# Tuning a minibinder against FliS

The target is the flagellar secretion chaperone FliS from Gammaproteobacteria.

Target sequence: MDIRTQNALRQYQSVNVDATAAIASPHRLVQMLFEGGLERLASAKGHLERSEVIPKSEMIGKAVGIINGLREGLNFEAGGELAINLDRVYDYLQRRLLEANLKNDIGMIDEVAARLTELKTAWDEIGPQTSTAPIEGEPGEINSTA

Starting binder sequence: RLRRLRRRYLELKEELERSKDEGDSETLEDLVDIYETFMYYVEQGIPVEEVAFNPEFLRALARRR

Modelled complex:
């Protein structure tokens, strides 16, 4: 990869992240972290399936860092028990990923990805998909069976 | 929305019941509790994104680059 291509990719990535983060809603910021973490885990799994240990470790490290961002962003004062429970899950997932990395264990990567997906699923349901949100959802979708 | 949360919650509770005799159910217990809290906050109209994370810290972290 030549220097011009490498610089363009890095500059594109940097500008895109900064602009998105600067205007993204708090809900969207958390969505972006979940998405980024899951993408890294999928890449790590793919690398491990191909016995590409160094890139696998790199992707796991990035996923651990993203989970750390989720933890640092928790609001323990206002979030109370929810923040405590989230932090406990995140702590386990980070420790599990480090273990998966040491043991080259795809099953552990899958376990962490499944748990992040459950968290992301819940998170996606609470807010609007991509915009600033009233907490109440869109009208006309409320339909529950007794 | 609440319907989907409740469906996933019930599926997680079933998974927890199947795994309670195994060793690794603590994370599932925490996930069930998180889903319960999310459903409660939606029902009460609590803006969970204000409660679950510190947006000023996340915004600052994203801008440090």
């Amino acid at each position: 990869m030549d220097i011009r291509t490498q610089n363009a990719l890095r500059q594109y990535q940097s500008v895109n992240v900064d602009a998105t983060a600067a205007i993204a809603s708090p809900h969207r910021l958390v969505q972006m972290l979940f998405e980024g973490g899951l993408e890294r885990l999928a890449s790590a799994k793919g690398h491990l399936e191909r016995s590409e240990v160094i890139p696998k470790s790199e992707m796991i490290g990035k996923a651990v860092g993203i989970i750390n961002g989720l933890r640092e962003g928790l609001n323990f004062e206002a979030g109370g028990e929810l923040a405590i429970n989230l932090d406990r899950v995140y702590d386990y997932l980070q420790r599990r990923l480090l273990e998966a990395n040491l043991k080259n264990d795809i099953g552990m990567i899958d376990e962490v990805a499944a748990r992040l997906t459950e968290l992301k699923t819940a998170w996606d349901e609470i807010g609007p998909q991509t915009s600033t949100a009233p907490i109440e959802g869109e009208p006309g979708e409320i339909n529950s069976t007794a | 929305r609440l319907r989907r949360l409740r469906r996933r919650y019930l599926e997680l509770k079933e998974e927890l019941e199947r795994s309670k005799d195994e060793g690794d159910s603590e994370t599932l217990e925490d996930l069930v509790d998180i889903y319960e809290t999310f459903m409660y906050y939606v029902e009460q109209g609590i803006p969970v994104e204000e409660v679950a994370f510190n947006p000023e810290f996340l915004r600052a972290l994203a801008r440090r680059r």

All structures and outcomes here are computational predictions, and none has been measured.

## The first helix and the F53 loop

How does a mutant with L5R, Y35L and F53I compare with the starting binder, the first incumbent? Binder L5 rests on target A122, Y35 hydrogen-bonds to the backbone of target E118 and A122, and F53 covers target P26, V30 and W123.

The calculation has no real preference, so the incumbent stays. The binder repositions, I53 keeps those three partners, and L35 loses the hydrogen bonds. New backbone bonds, including one from R5 to target E125, may compensate.

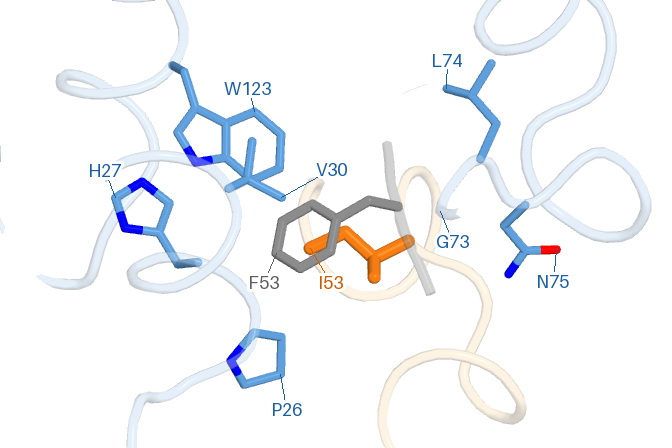
F53I near target P26, V30 and W123, with the old side chain gray, the new one orange and target residues blue. Dashes in these pictures mark polar contacts in a single prediction; the discussion ignores those that don't recur across predictions.

What do R1S, R3E and R4E do at the binder's N-terminus? R1 grazes target E125 and I126, R3 has no lasting partner, and R4 forms a salt bridge with E125.

This mutant is favored by the calculation and becomes the incumbent. S1 hydrogen-bonds through its backbone to target E125, while E3 stays free. The new bonds may outweigh having E4 beside the like-charged E125.

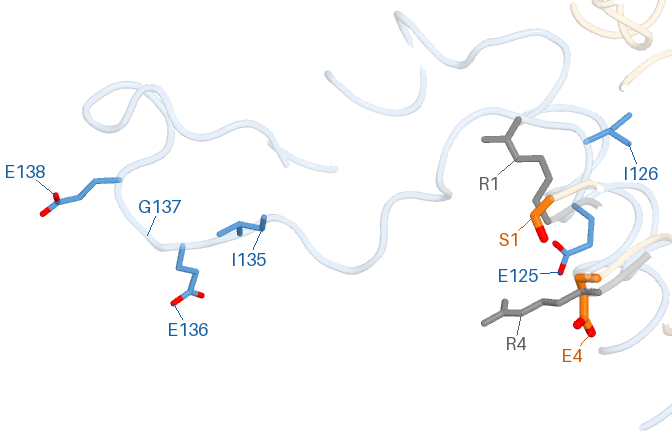
R1S and R4E near target E125 and I126.

## Around the edges of the interface

What follows from G23E, E49S and N54S? Binder G23 makes no regular contact, E49 lies against target H27 and W123, and N54 shares a backbone hydrogen bond with target G73.

The calculation favors the trio, and all three are carried forward. E23 reaches target Y92 and forms a salt bridge with R95, plausibly extending the interface. S49 meets target P26 and W123, and S54 keeps the backbone bond.

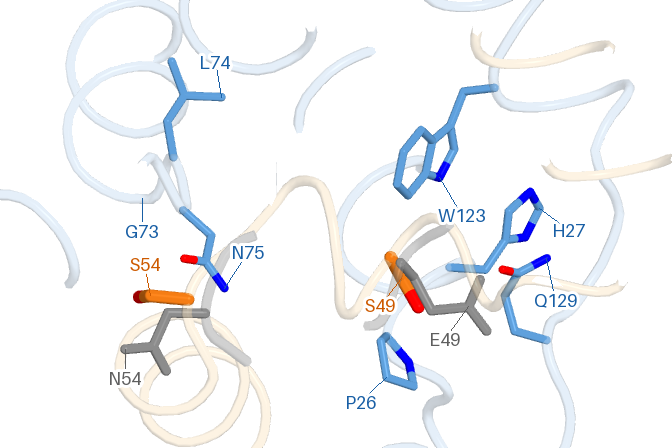
E49S and N54S near target P26, G73 and W123, with the old binder laid onto the new pose.

How does the binder fare with L28I, V48I and F57R? L28 leans on target R115, V48 touches target W123, I126 and Q129, and F57 covers target T5, L33, G69 and G73.

The mutant is disfavored and set aside. The binder moves, I28 and R57 hardly reach the target, and I48 retains only I126. A charged arginine is probably a poor substitute for a ring on the flat surface around the target's glycines.

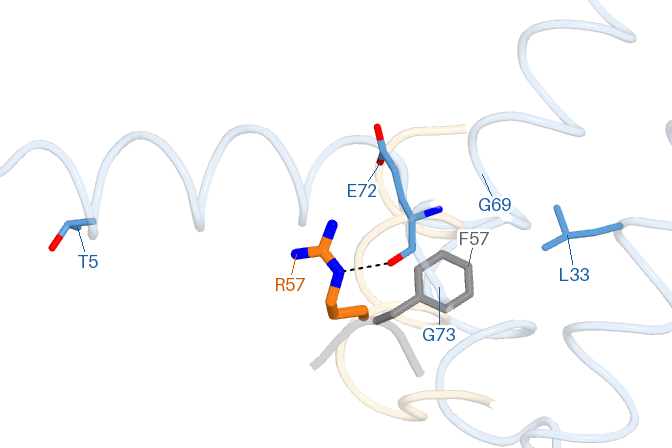
F57R near target L33, G69 and G73.

Does L10E matter, given that binder L10 has no consistent contact with FliS?

The calculation is essentially indifferent, and leucine stays. E10 also finds no partner, which likely explains why the added charge makes so little difference.

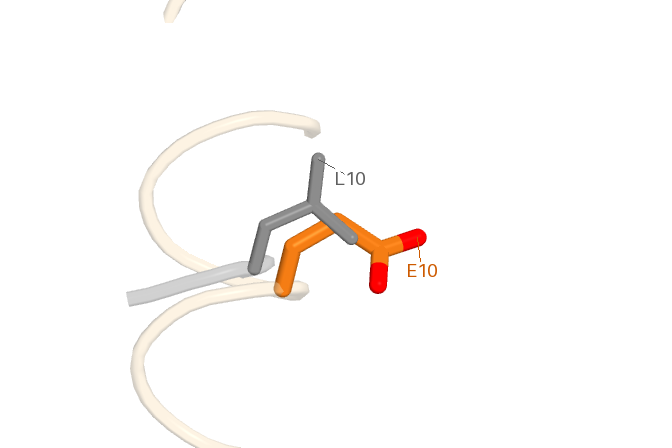
L10E, with no target residue close enough to draw.

What is the effect of L5I, R8K and L31M? Binder L5 touches target A122 and E125, R8 pairs with target E118 and rests on T121, and L31 meets target L119.

The calculation disfavors them, leaving the incumbent in place. M31 gains target V89 and E118, but I5 loses A122 and K8 loses the salt bridge. Binder L12 also leaves E118, suggesting that the first helix sits less snugly.

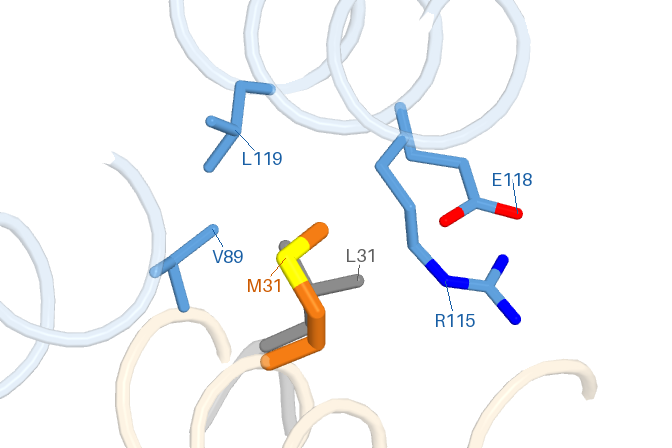
L31M near target V89, E118 and L119.

How do S1R, R8K and V42L compare? Binder S1 hydrogen-bonds to target E125, R8 contacts target E118 and T121, and V42 touches target I126.

This combination is disfavored and dropped. R1 only brushes E125, K8 keeps just T121, and L42 has no lasting contact. All three positions give something up, so the cost may be shared.

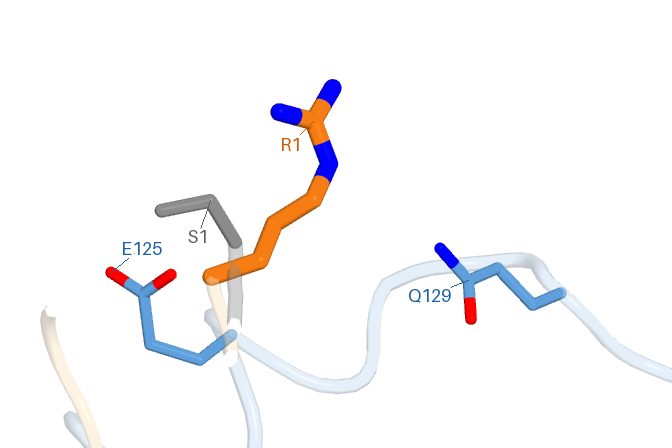
S1R near target E125 and Q129.

## The fourth helix and the central patch

What happens with L28T, Y41F and L58P? Binder L28, Y41 and L58 rest on target R115, L82 and P26, respectively.

The calculation strongly disfavors this mutant, and it is discarded. T28 hydrogen-bonds to R115, F41 scarcely meets L82, and P58 touches target L29. Proline lacks the amide hydrogen that a helix needs, so it may distort the binder's fourth helix.

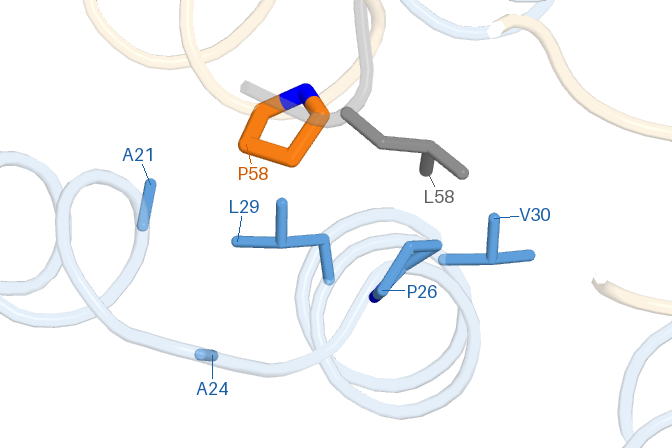
L58P near target P26, L29 and V30.

What about P47V, F57N and L58F? Binder P47 skims target Q129, F57 spreads across target T5, L33, G69 and G73, and L58 touches target P26.

The incumbent remains, as the mutant is heavily disfavored. V47 has no partner and N57 keeps only G73, while F58 reaches target L29, V30, L33 and G73. A ring at 58 apparently cannot offset the other changes, including the loss of one at 57.

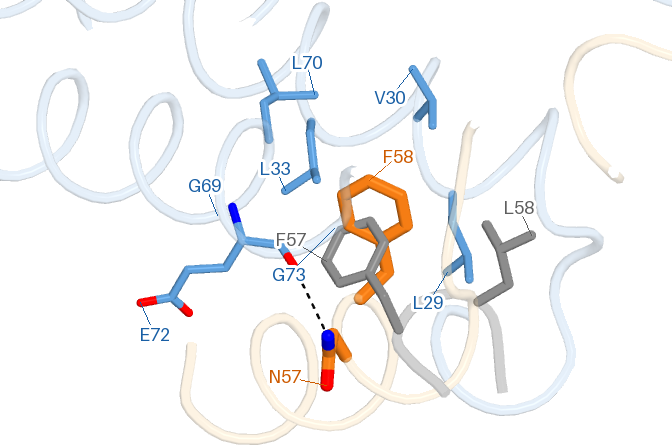
L58F and F57N near target L29, L33 and G73, with the old binder laid onto the new pose.

How are I34S, F38W and A62S received? Binder I34 nestles among target L82, N85, L86 and L119, F38 among target L82, A122, W123 and I126, and A62 grazes target L29.

They are strongly disfavored and go no further. S34 and S62 make only faint contacts, and W38 trades W123 for target L86 and L119. Small, polar serine probably leaves the hydrophobic site at 34 underfilled.

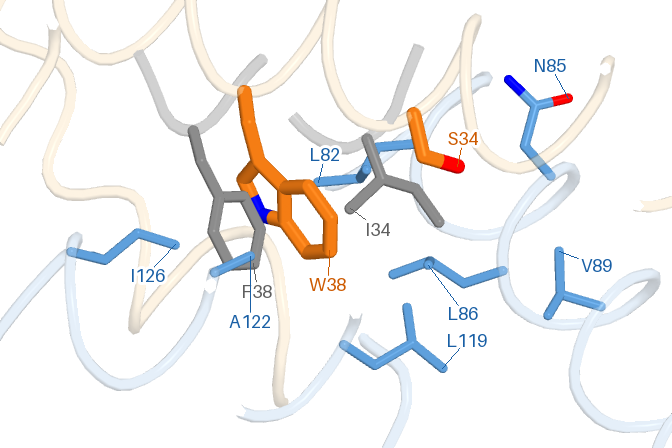
F38W and I34S near target L82, L86 and L119.

Where do L5G, E50W and V51W lead? Binder L5 touches target A122 and E125, while E50 and V51 use their backbones to hydrogen-bond with target N75 and G79.

The calculation disfavors the mutant by a wide margin, and the incumbent holds. The complex cannot be modelled reliably, so contacts offer no explanation. Glycine may weaken the first helix, and adjacent tryptophans may be hard to accommodate.

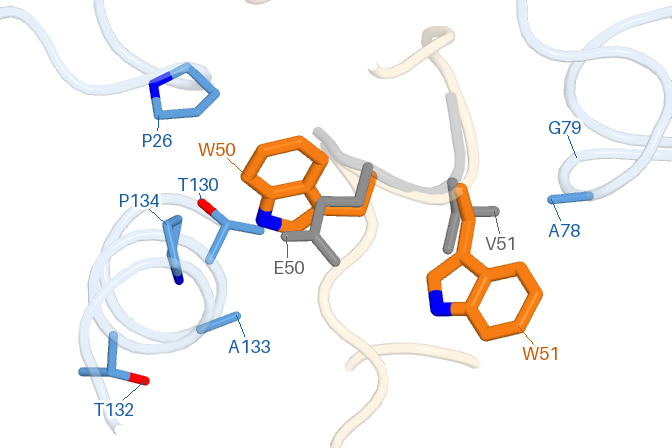
E50W and V51W near target A78 and G79.

What comes of I34F, Y35H and V51Y? Binder I34 occupies the site by target L82, N85, L86 and L119, Y35 hydrogen-bonds to target E118 and A122, and V51 bonds to the backbone of target G79.

This set is also strongly disfavored and is not kept. F34 exchanges N85 for A122, H35 touches A122 without the hydrogen bonds, and Y51 keeps its bond and adds target A78. Since serine at 34 also appears in a poor mutant, shape may matter there as well as hydrophobicity.

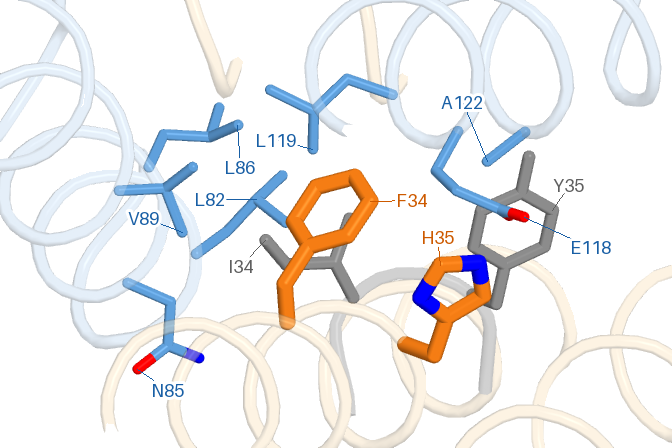
I34F and Y35H near target L82, E118, L119 and A122.

## The flanks of the patch

How does the design respond to T27A, S49D and F53E? Binder T27 touches target Y92 and R115, S49 meets target P26 and W123, and F53 sits among target V30, L70, G73, L74 and W123.

The calculation favors the incumbent over this mutant. The binder settles differently, with A27 keeping Y92, D49 just reaching target H27, and E53 retaining only G73 and L74. A carboxylate likely suits that nonpolar hollow poorly.

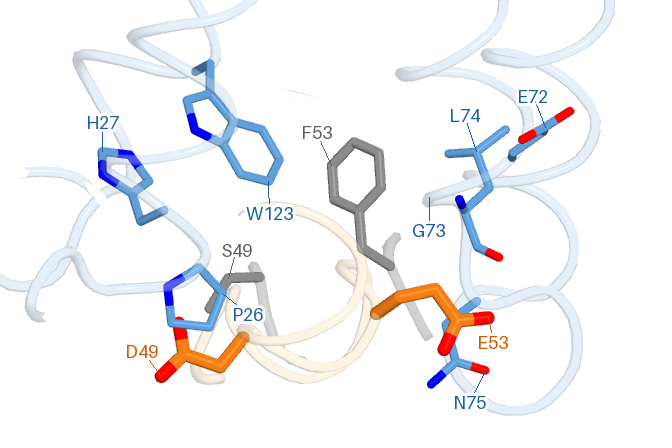
F53E and S49D near target H27, G73, L74 and W123.

What results from R8M, S25R and T27V? Binder R8 forms a salt bridge with target E118 and touches T121, S25 has no regular partner, and T27 lies against target Y92 and R115.

The mutant is favored and takes over as incumbent. M8 keeps T121 without the salt bridge, R25 stays free, and V27 rests on Y92. No added contact explains the gain, though methionine and valine may offer better nonpolar surfaces.

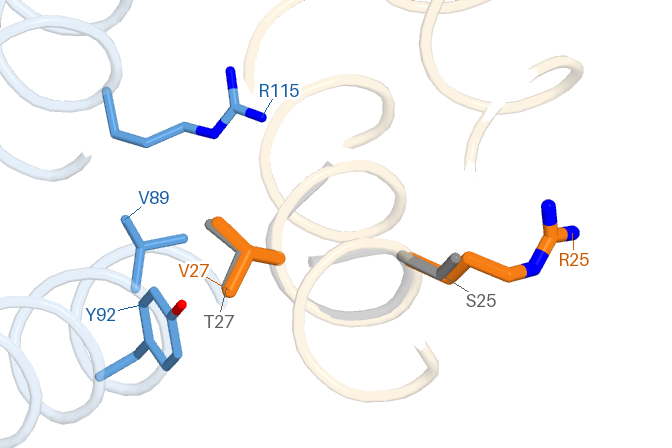
T27V and S25R near target V89, Y92 and R115.

How do L31H, S54A and R65A fare? Binder L31 sits against target V89 and L119, S54 bonds to the backbone of target G73 and touches N75, and R65 has no lasting contact.

The calculation strongly disfavors them, so none is retained. H31 adds hydrogen bonds to target R115 and E118, A54 keeps both contacts, and A65 brushes target L29. Burying polar histidine may cost more than its bonds repay, and binder E23 also loses its salt bridge with target R95.

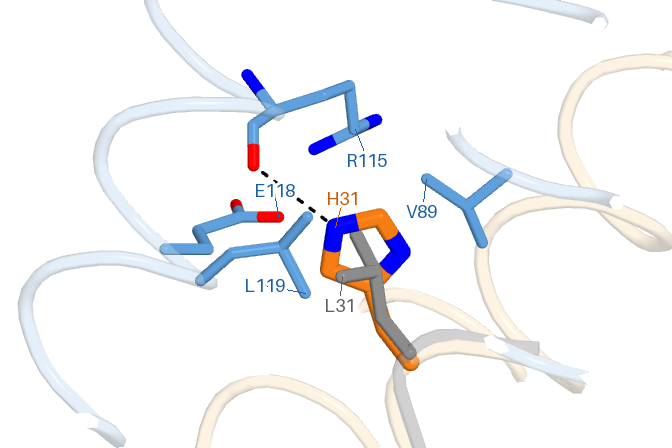
L31H near target V89, R115, E118 and L119.

What does V48F do alone, where the binder's valine touches target I126?

It is heavily disfavored, and valine stays. F48 still touches I126, so the contacts do not explain the drop. Space may be tight here, which would also fit the earlier mutant containing V48I.

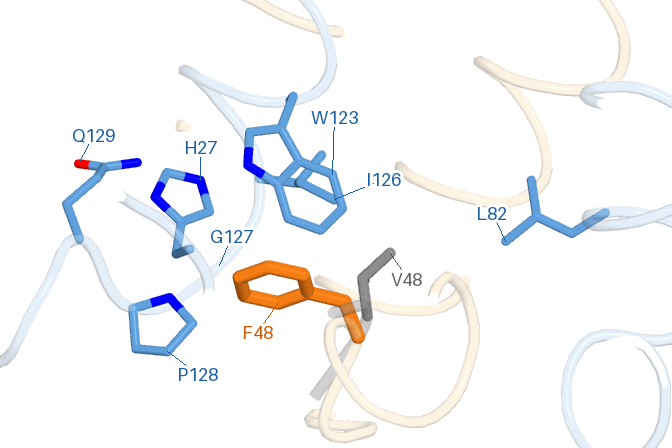
V48F near target W123, I126 and Q129.

## Beside the target's L82

What does F38Y change, with the binder's ring set among target L82, A122, W123 and I126?

It is neither favored nor disfavored, and phenylalanine remains. Y38 keeps all four partners, although binder I34 loses target L119. The ring seems to do the work, with the hydroxyl merely tolerated.

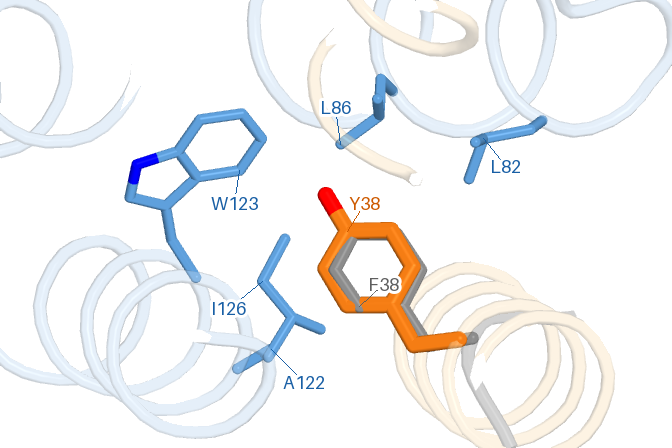
F38Y near target L82, A122, W123 and I126.

How does T37S compare, given that binder T37 rests on target L82?

The calculation favors serine, making this mutant the incumbent. S37 still touches L82, and the contacts give no reason for the gain. Losing a methyl group may let the helix settle more comfortably.

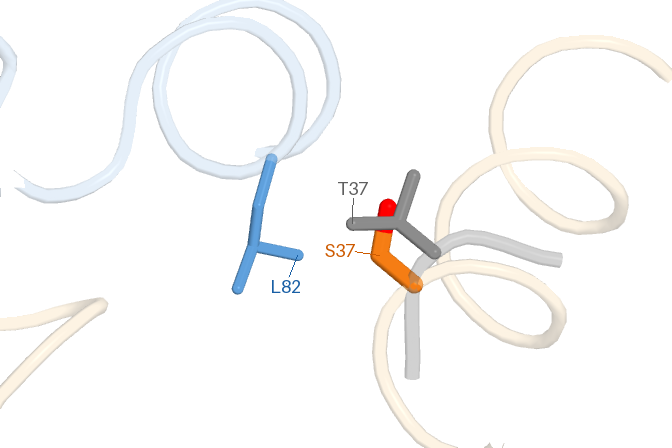
T37S beside target L82.

What happens with D33L, F38L and F57D? Binder D33 lies near the like-charged target E81, F38 contacts target L82, A122, W123 and I126, and F57 covers target L33, G69 and G73.

The mutant is strongly disfavored, so the incumbent stands. In an altered pose, the binder's new L33 meets target N85, L38 keeps only L82, and D57 hardly touches the target. Losing two rings probably outweighs any relief of charge repulsion.

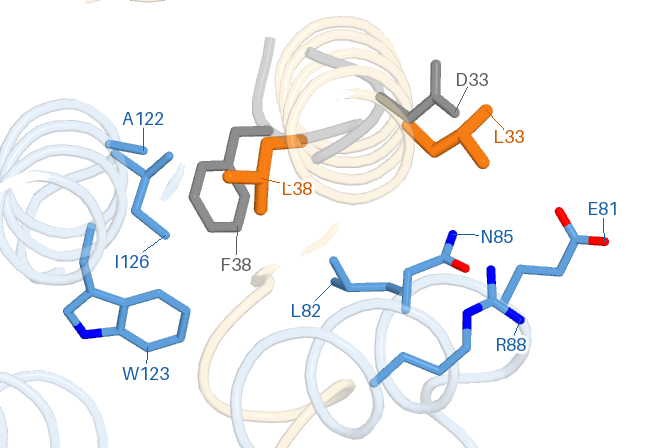
F38L and D33L near target E81, L82, N85 and W123.

## What FliS wants from a binder

The best design carries R1S, R3E, R4E, R8M, G23E, S25R, T27V, T37S, E49S and N54S. The calculation favors it greatly over the start and models its interface with confidence.

Its sequence: SLEELRRMYLELKEELERSKDEEDREVLEDLVDIYESFMYYVEQGIPVSEVAFSPEFLRALARRR

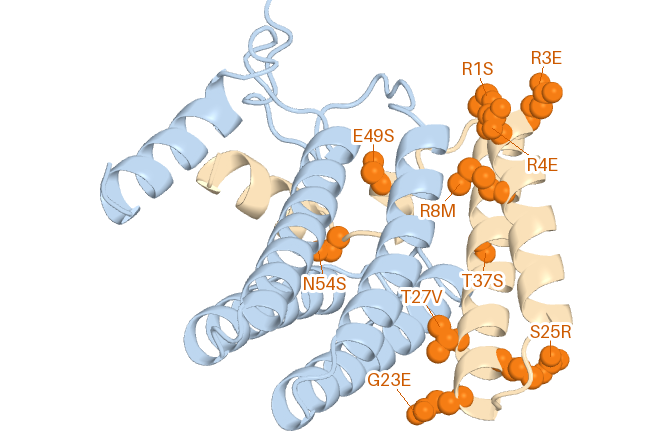
The final complex, with the target pale blue, the binder pale orange and side chains that differ from the start as orange spheres.

The predictions favor a well-fitted hydrophobic center, although most positions were changed only in combination. Binder L31 and I34 supply aliphatic side chains for target L82, L86, V89 and L119. Position 38 suits phenylalanine or tyrosine against target A122, W123 and I126, and Y35 adds a hydrogen bond to the backbone of target E118. Binder F53 offers a nonpolar group to target V30 and W123, while F57 lays a ring over target G69 and G73.

Around that center, the predictions favor serine over threonine at binder position 37 and valine over phenylalanine at 48. The favored rim includes backbone bonds from binder S1, V51 and S54, and salt bridges from binder E15 and D24 to target R115, E23 to target R95 and D30 to target R88.

The calculated outcomes argue against polar or charged side chains at binder positions 31, 34, 53 and 57, added bulk at 48, and proline within the fourth helix. Extra hydrogen bonds or contacts do not by themselves improve predicted binding.